Interviewer: What surface of the target does the binder cover?

Designer: The antibody Fv lies across the strands and an adjoining helix of small ribosomal subunit protein bS16 from Moorella thermoacetica. All structures and binding effects here are computed, not measured.

Interviewer: The target sequence is MATKIRLKRMGAKKAPFYRLVVADSRSPRDGRVVEEIGYYNPVKQPVEIKVDEEKALHWLTTGAQPSETVRALLKKAGVWQKYIAAREAK

The starting design is VH: QITLKESGPTLVKPTQTLTLTCSFSGFSLSTRGVQVGWIRQPPGKALEWLALIYSNGRKYHTTSLKTRLTISKDTSKNQVVLTMTNMDPVDTATYYCARIDYLSSGSGYGVDIWGQGTTVTVSS VL: ELVLTQPPSVSAAPGQKVTISCSGSSSKVENMSISWYQQLPGTAPKLLIYDDDRRPSGIPDRFSGSKSGTSATLGITGLQTGDEADYYCGTYDFNISLEVFGGGTELTVL

Co-folded model of the target and the binder:
């Protein structure tokens, strides 16, 4: 398993912003990104979570491993539930 | 050495279909994280992405032209082909083949290799 | 929807420093990865800066990138006549899954 889905921190120190990225698991933490699948703005009111469902489901179904935090965001966005349903229908 | 070269007609008539081929060497489109596509630049104007194809076959097209654009690849020939239907004089531009390689350029998303471009004029 | 705005032109004398700004339609530039491209007259663009402030191999360190607030900046020190070109910023637009370019800045070296 060489592929992970993780948060990449952006933004200012007092105004963090995160990108959900697919990365090679052997890369440095700020290293090579294969694709962006969404973003998370925790300081926006209301909190903003955006996930490209088609991209996310593609990577999840081909074995990419989300971090605990990314999995929580995917659940809040409703994408995790669609992934589980698609996996169980097999 | 990595190269991209555009080929195709330089003059088309309005309503005709444009087909452009990008032939490349020095890398393989089968490599994860590699993307190849097409950017155009009308005379004196800004750059605009048209379409992009990933090594895994996923495709993206600019929204305004999606119904007119088709992009495809032939990995064994090291080629990417763009087809644009119903050409109009406003589509006169220089068309560039472009490569993005996320894995070899670190975490950059920019176009790291450009072709020399081919100018296409749409005129009666 | 995403629009990157650049000044249409800038100028400076040889040896001086010049900066070119790239601003978004909101505070989103801080949340973006910015690329910069140089297009010499009659040629294809070339990548100068990626991921806000990183240089590809072969790009001299007198070219620099930075980002603050709603604006990204390309800096060029030790300006040379060969730097006379159009400069574009670009960033990935997640909603269309393609890069969006700024309108370009013409640098004149006087």
């Amino acid at each position: 398993m060489a592929t992970k889905i993780r948060l990449k921190r952006m933004g200012a120190k007092k105004a963090p912003f995160y990108r959900l990225v697919v990365a090679d698991s052997r890369s440095p933490r700020d290293g090579r990104v294969v694709e962006e699948i969404g973003y998370y703005n925790p300081v926006k009111q209301p909190v903003e979570i955006k996930v490209d469902e088609e991209k996310a489901l593609h990577w999840l179904t081909t074995g990419a491993q989300p971090s605990e935090t990314v999995r929580a965001l995917l659940k809040k966005a409703g994408v995790w539930q669609k992934y589980i349903a698609a996996r169980e229908a097999k | 050495q990595i190269t991209l070269k555009e080929s195709g007609p330089t003059l088309v008539k309005p309503t005709q279909t444009l087909t452009l081929t990008c032939s490349f060497s020095g890398f393989s489109l089968s490599t994860r994280g590699v993307q190849v596509g097409w950017i155009r630049q009308p005379p004196g104007k800004a750059l605009e992405w048209l379409a992009l194809i990933y090594s895994n076959g996923r495709k993206y097209h600019t929204t305004s032209l999606k119904t007119r654009l088709t992009i495809s690849k032939d990995t064994s020939k090291n080629q990417v082909v763009l087809t644009m239907t119903n050409m109009d004089p406003v589509d006169t531009a220089t068309y560039y083949c472009a490569r993005i390689d996320y894995l070899s350029s670190g975490s950059g998303y920019g176009v790291d290799i450009w072709g020399q471009g081919t100018t296409v004029t749409v005129s009666s | 929807e995403l629009v990157l705005t650049q000044p249409p032109s800038v100028s400076a004398a040889p040896g001086q420093k010049v900066t070119i700004s790239c601003s978004g339609s909101s505070s989103k530039v801080e949340n973006m990865s910015i690329s910069w491209y140089q297009q010499l007259p009659g040629t294809a663009p070339k990548l100068l800066i990626y991921d806000d402030d990183r240089r590809p191999s072969g790009i001299p360190d007198r070219f620099s990138g930075s980002k603050s607030g709603t604006s990204a900046t390309l800096g060029i020190t030790g300006l040379q006549t060969g730097d006379e070109a159009d400069y574009y910023c670009g960033t990935y637009d997640f909603n269309i899954s393609l890069e969006v370019f700024g309108g370009g800045t013409e640098l004149t070296v006087l």

How are residues identified?

Designer: Numbering is sequential along each chain. Binder residues are marked heavy-chain or light-chain. Each step is compared with the parent, the best design so far.

Interviewer: Would light-chain p.Phe94Tyr make the complex more or less stable?

Designer: About equally stable in the prediction, so the parent stays. Either ring in CDR-L3 rests on target Ile37, Gly38, Tyr39, Lys50 and Asp52. The pose shifts, and heavy-chain Arg58 trades its salt bridge with target Glu35 for one with Glu54.

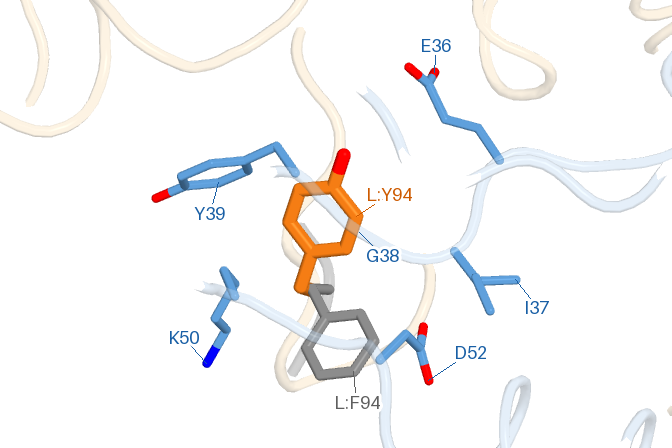
Light-chain p.Phe94Tyr, old side chain gray and new orange, with target residues including Ile37, Tyr39 and Lys50 in blue. The close-ups each come from a single predicted structure, whose polar contacts are dashed; a bond that most other predictions lack is treated as absent in the text.

Interviewer: Does the heavy-chain p.Tyr109Arg variant lose affinity?

Designer: Yes, predicted affinity falls sharply. The CDR-H3 tyrosine only grazes target Arg19 and Glu36. The arginine variant cannot be placed reliably, so its contacts offer no explanation.

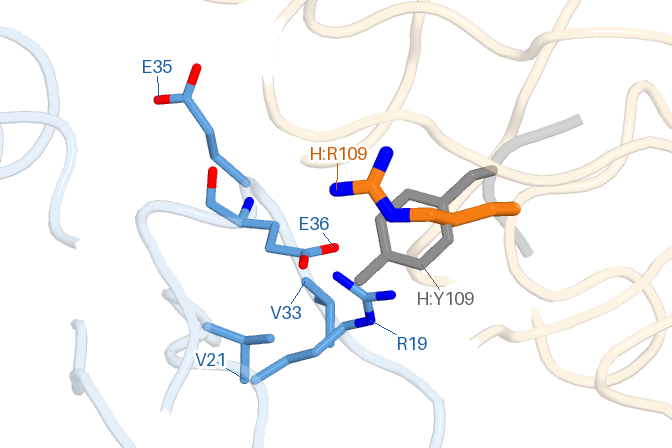
Heavy-chain p.Tyr109Arg with target Arg19, Glu35 and Glu36.

Interviewer: Does light-chain p.Lys28Asn reduce binding?

Designer: No, it increases predicted binding, and this becomes the parent. Neither residue at this CDR-L1 position keeps contact with the target, so the effect is presumably indirect. As the binder shifts, light-chain Asn31 meets target Tyr39 and light-chain Ser33 hydrogen-bonds to target Arg19, while a backbone bond to target Gly11 goes.

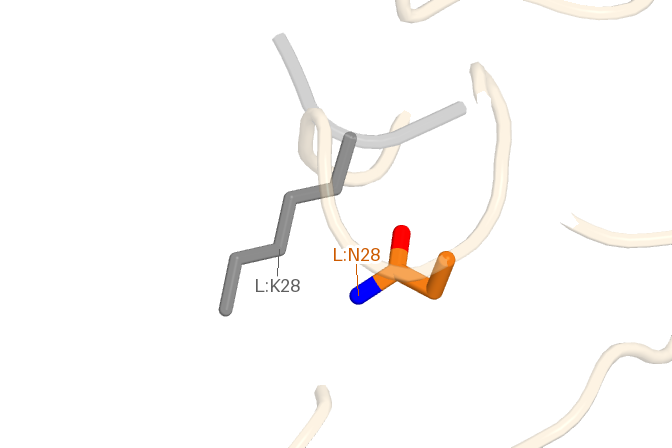
Light-chain p.Lys28Asn, with no target residue near enough to draw.

Interviewer: What happens to stability with heavy-chain p.Arg32Leu + p.Asn56Asp + p.Gly108Tyr + light-chain p.Asn95Asp?

Designer: The modelled complex is more stable, and all four swaps carry forward. Light-chain Asp95 forms a salt bridge with target Lys50, where asparagine had no steady partner. Heavy-chain Leu32 gives up arginine's hydrogen bonds to target Thr3 and Arg32, heavy-chain Asp56 still skims target His58, and heavy-chain Tyr108 has no lasting contact in this shifted pose. The new charge pair may help, but no swap can be credited alone.

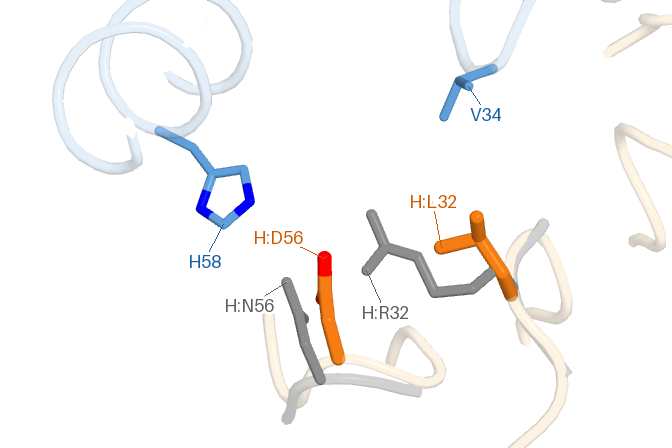
Heavy-chain p.Arg32Leu + p.Asn56Asp with target Val34 and His58.

Interviewer: Does light-chain p.Asn31Phe cost affinity?

Designer: No, predicted affinity is preserved, and the parent stays. The CDR-L1 ring keeps the packing against target Phe17 and Tyr39 and adds Asn41, but cannot make asparagine's hydrogen bond to target Glu48. Gain and loss may cancel.

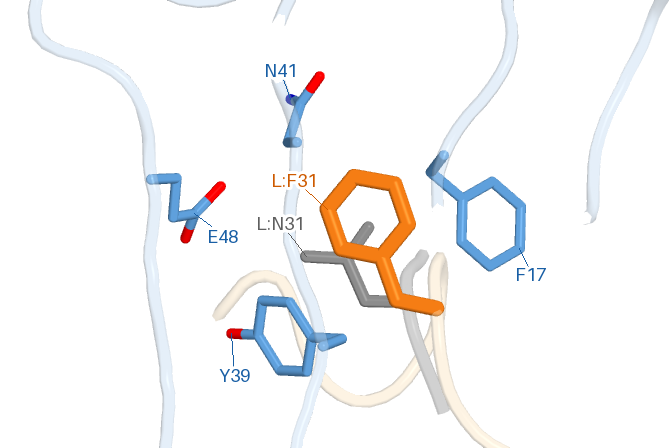
Light-chain p.Asn31Phe with target Phe17, Tyr39, Asn41 and Glu48.

Interviewer: Does light-chain p.Tyr92Glu weaken binding?

Designer: No, computed binding holds, though the swap is not kept. The CDR-L3 tyrosine hydrogen-bonds to target Asp52 and Lys55. Glutamate instead forms a salt bridge with that lysine, which plausibly compensates.

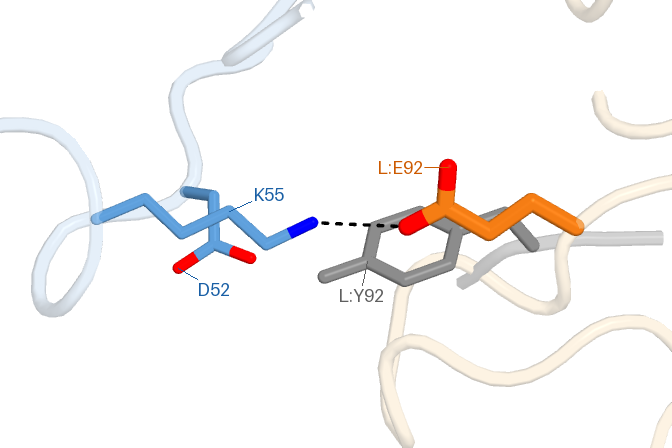
Light-chain p.Tyr92Glu with target Asp52 and Lys55.

Interviewer: Would heavy-chain p.Asp56Ser + p.Leu103Arg + light-chain p.Asp52Asn + p.Phe94Tyr leave the complex more or less stable?

Designer: About equally stable, as modelled, so none is adopted at this step. Heavy-chain Leu103 lay against target Arg32; arginine there pairs with target Asp24 but brings its positive charge near that same Arg32. Light-chain Tyr94 adds a hydrogen bond to target Glu36, while the other two new residues make only glancing contacts. Opposing effects could be hidden here.

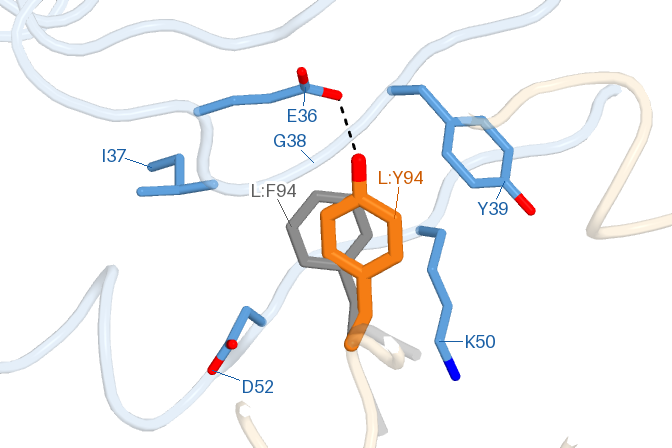
Light-chain p.Phe94Tyr with target Glu36, Tyr39 and Lys50.

Interviewer: Does the heavy-chain p.Tyr102Glu variant lose affinity?

Designer: Probably, according to the prediction. The CDR-H3 tyrosine covers target Val33, Val34 and Glu35 and hydrogen-bonds to the Glu36 backbone. Glutamate retains only target Val34, and its charge may suit this greasy, acidic stretch poorly.

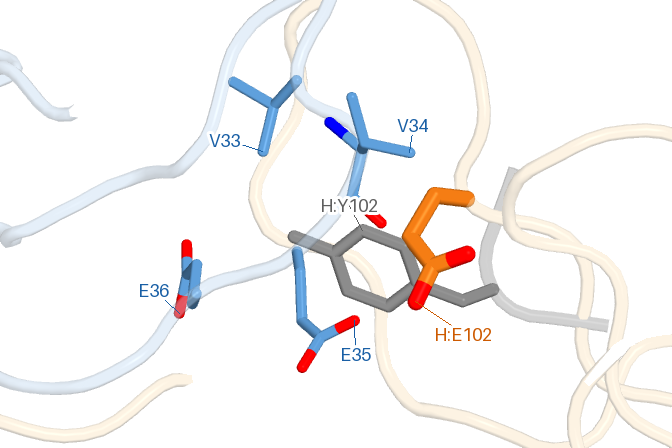
Heavy-chain p.Tyr102Glu with target Val33 through Glu36.

Interviewer: Does light-chain p.Phe94Tyr, alone on the current parent, reduce binding?

Designer: No, predicted binding increases, giving a new parent. Tyrosine covers the same target patch as phenylalanine, minus Glu36, so the contacts do not explain the gain. The swap was neutral in the starting design, which suggests its value depends on the surrounding sequence.

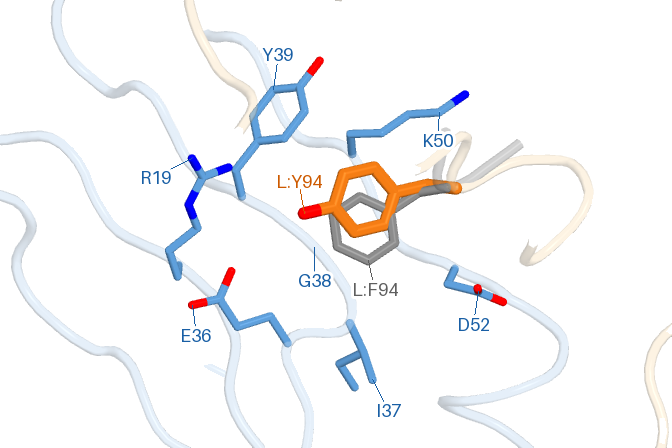
Light-chain p.Phe94Tyr with target Ile37, Gly38, Tyr39, Lys50 and Asp52.

Interviewer: With heavy-chain p.Leu103Arg alone, is the complex more or less stable?

Designer: Probably less stable in the model. In this parent the CDR-H3 leucine has no steady contact. Arginine presses against target Arg32, and the like charges may repel.

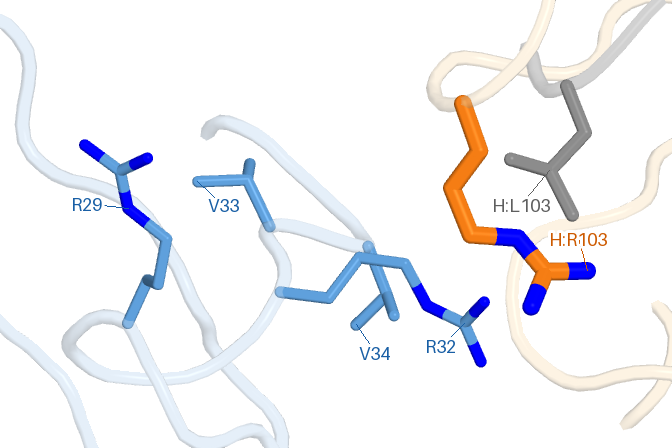
Heavy-chain p.Leu103Arg with target Arg29 and Arg32.

Interviewer: Is affinity lost with heavy-chain p.Gly33Trp?

Designer: No, it is expected to hold, and the parent stays. Tryptophan reaches from CDR-H1 to target Arg32, Val33 and Val34, which glycine did not engage. The extra packing brings no clear benefit.

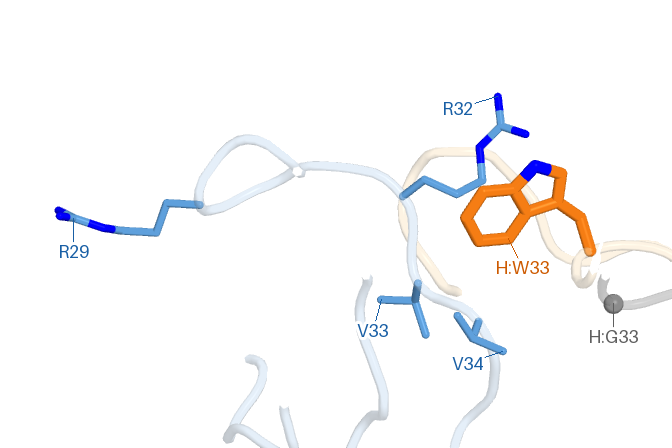
Heavy-chain p.Gly33Trp with target Arg32, Val33 and Val34.

Interviewer: Does heavy-chain p.Asp101Gln reduce binding?

Designer: Yes, predicted binding probably drops. Neither side chain steadily touches the target. Aspartate might support the shape of CDR-H3, since heavy-chain Tyr108 loses its contact with target Val33, but that is an inference.

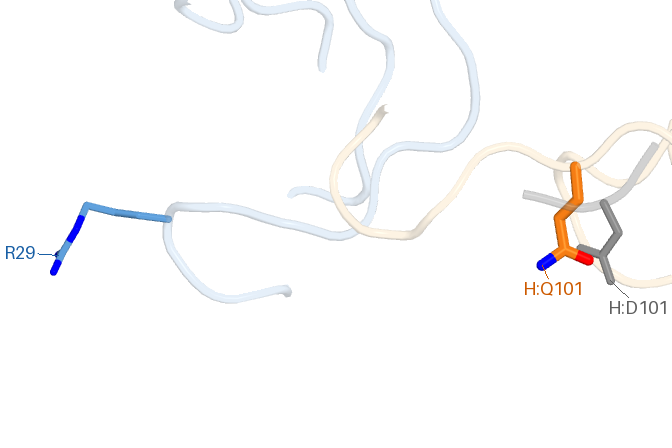
Heavy-chain p.Asp101Gln with target Arg29.

Interviewer: Would light-chain p.Asp52Asn raise or lower stability?

Designer: It probably lowers computed stability. This CDR-L2 position has no persistent contact before or after. Elsewhere, heavy-chain Tyr108 and Tyr109 lose packing against target Val33 and Glu36 respectively, but the cause is unclear.

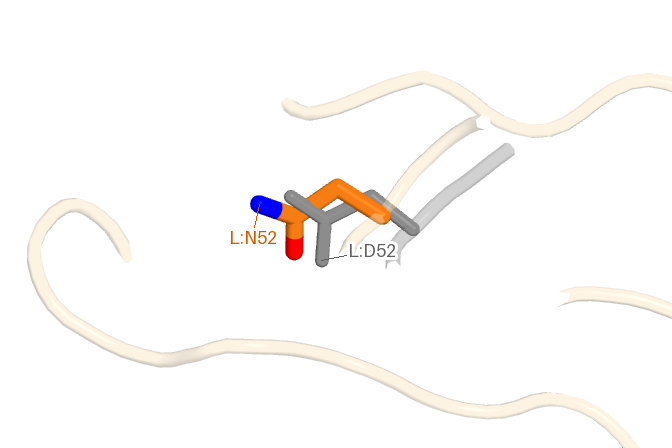
Light-chain p.Asp52Asn, with no target residue near enough to draw.

Interviewer: Does the variant with heavy-chain p.Arg58Ile + p.Leu103Arg + p.Tyr108Leu + light-chain p.Asn31Phe lose affinity?

Designer: Yes, the predicted loss is large. Heavy-chain Ile58 in CDR-H2 lacks arginine's salt bridge to target Glu35, hydrogen bond to His58 and packing against Trp59. Heavy-chain Leu108 merely brushes target Glu36, where tyrosine covered Val33, Val34 and Glu36. Light-chain Phe31 forfeits hydrogen bonds to target Asn41 and Glu48, and heavy-chain Arg103 just reaches target Val33. The pose also moves, and the blame cannot be apportioned.

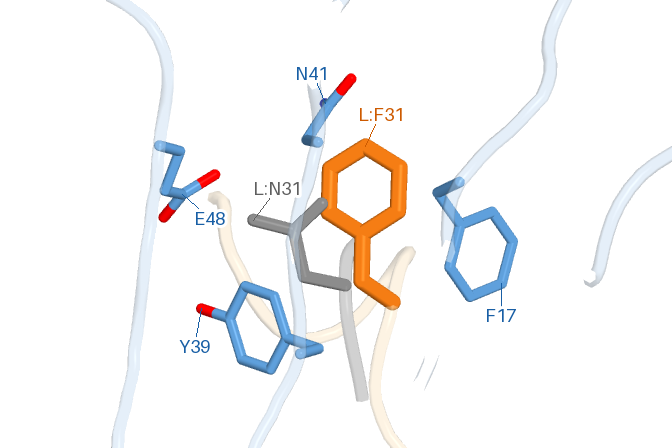
Light-chain p.Asn31Phe with target Phe17, Tyr39, Asn41 and Glu48.

Interviewer: Which design is best overall?

Designer: The one carrying heavy-chain p.Arg32Leu + p.Asn56Asp + p.Gly108Tyr + light-chain p.Lys28Asn + p.Phe94Tyr + p.Asn95Asp. It is predicted to bind far better than the start, with moderate confidence in its interface.

Its sequence is VH: QITLKESGPTLVKPTQTLTLTCSFSGFSLSTLGVQVGWIRQPPGKALEWLALIYSDGRKYHTTSLKTRLTISKDTSKNQVVLTMTNMDPVDTATYYCARIDYLSSGSYYGVDIWGQGTTVTVSS VL: ELVLTQPPSVSAAPGQKVTISCSGSSSNVENMSISWYQQLPGTAPKLLIYDDDRRPSGIPDRFSGSKSGTSATLGITGLQTGDEADYYCGTYDYDISLEVFGGGTELTVL

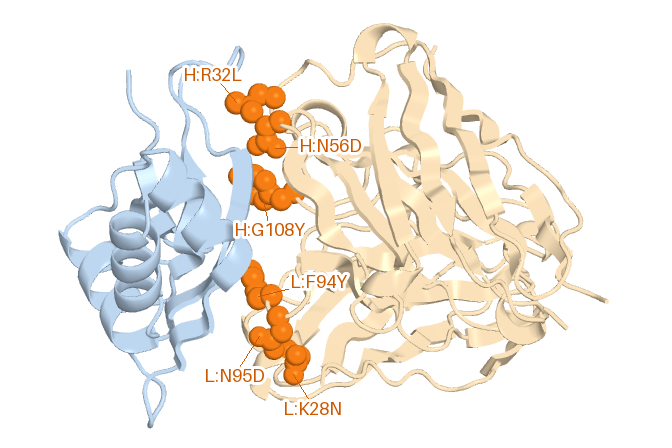
The whole final complex, target pale blue and binder pale orange, with side chains that differ from the start as orange spheres.

Interviewer: What does this target want from a binder?

Designer: The predictions favor aromatic rings over its strands, bordered by polar partners. Light-chain Tyr94 covers target Ile37 through Tyr39, while heavy-chain Tyr108 and Tyr109 together cover target Val33, Val34 and Glu36. Light-chain Asp95 and Glu30 pair with target Lys50 and Lys44, and heavy-chain Arg58 with target Glu35. Light-chain position 92 accepts tyrosine or glutamate opposite target Lys55, and light-chain position 31 accepts asparagine or phenylalanine when changed alone.

They also favor light-chain Asn28 and probably heavy-chain Asp101 and light-chain Asp52, although none makes steady contact. They argue strongly against arginine at heavy-chain position 109, and more tentatively against glutamate at heavy-chain position 102 or arginine at heavy-chain position 103, each of which puts a charge near a like one on the target.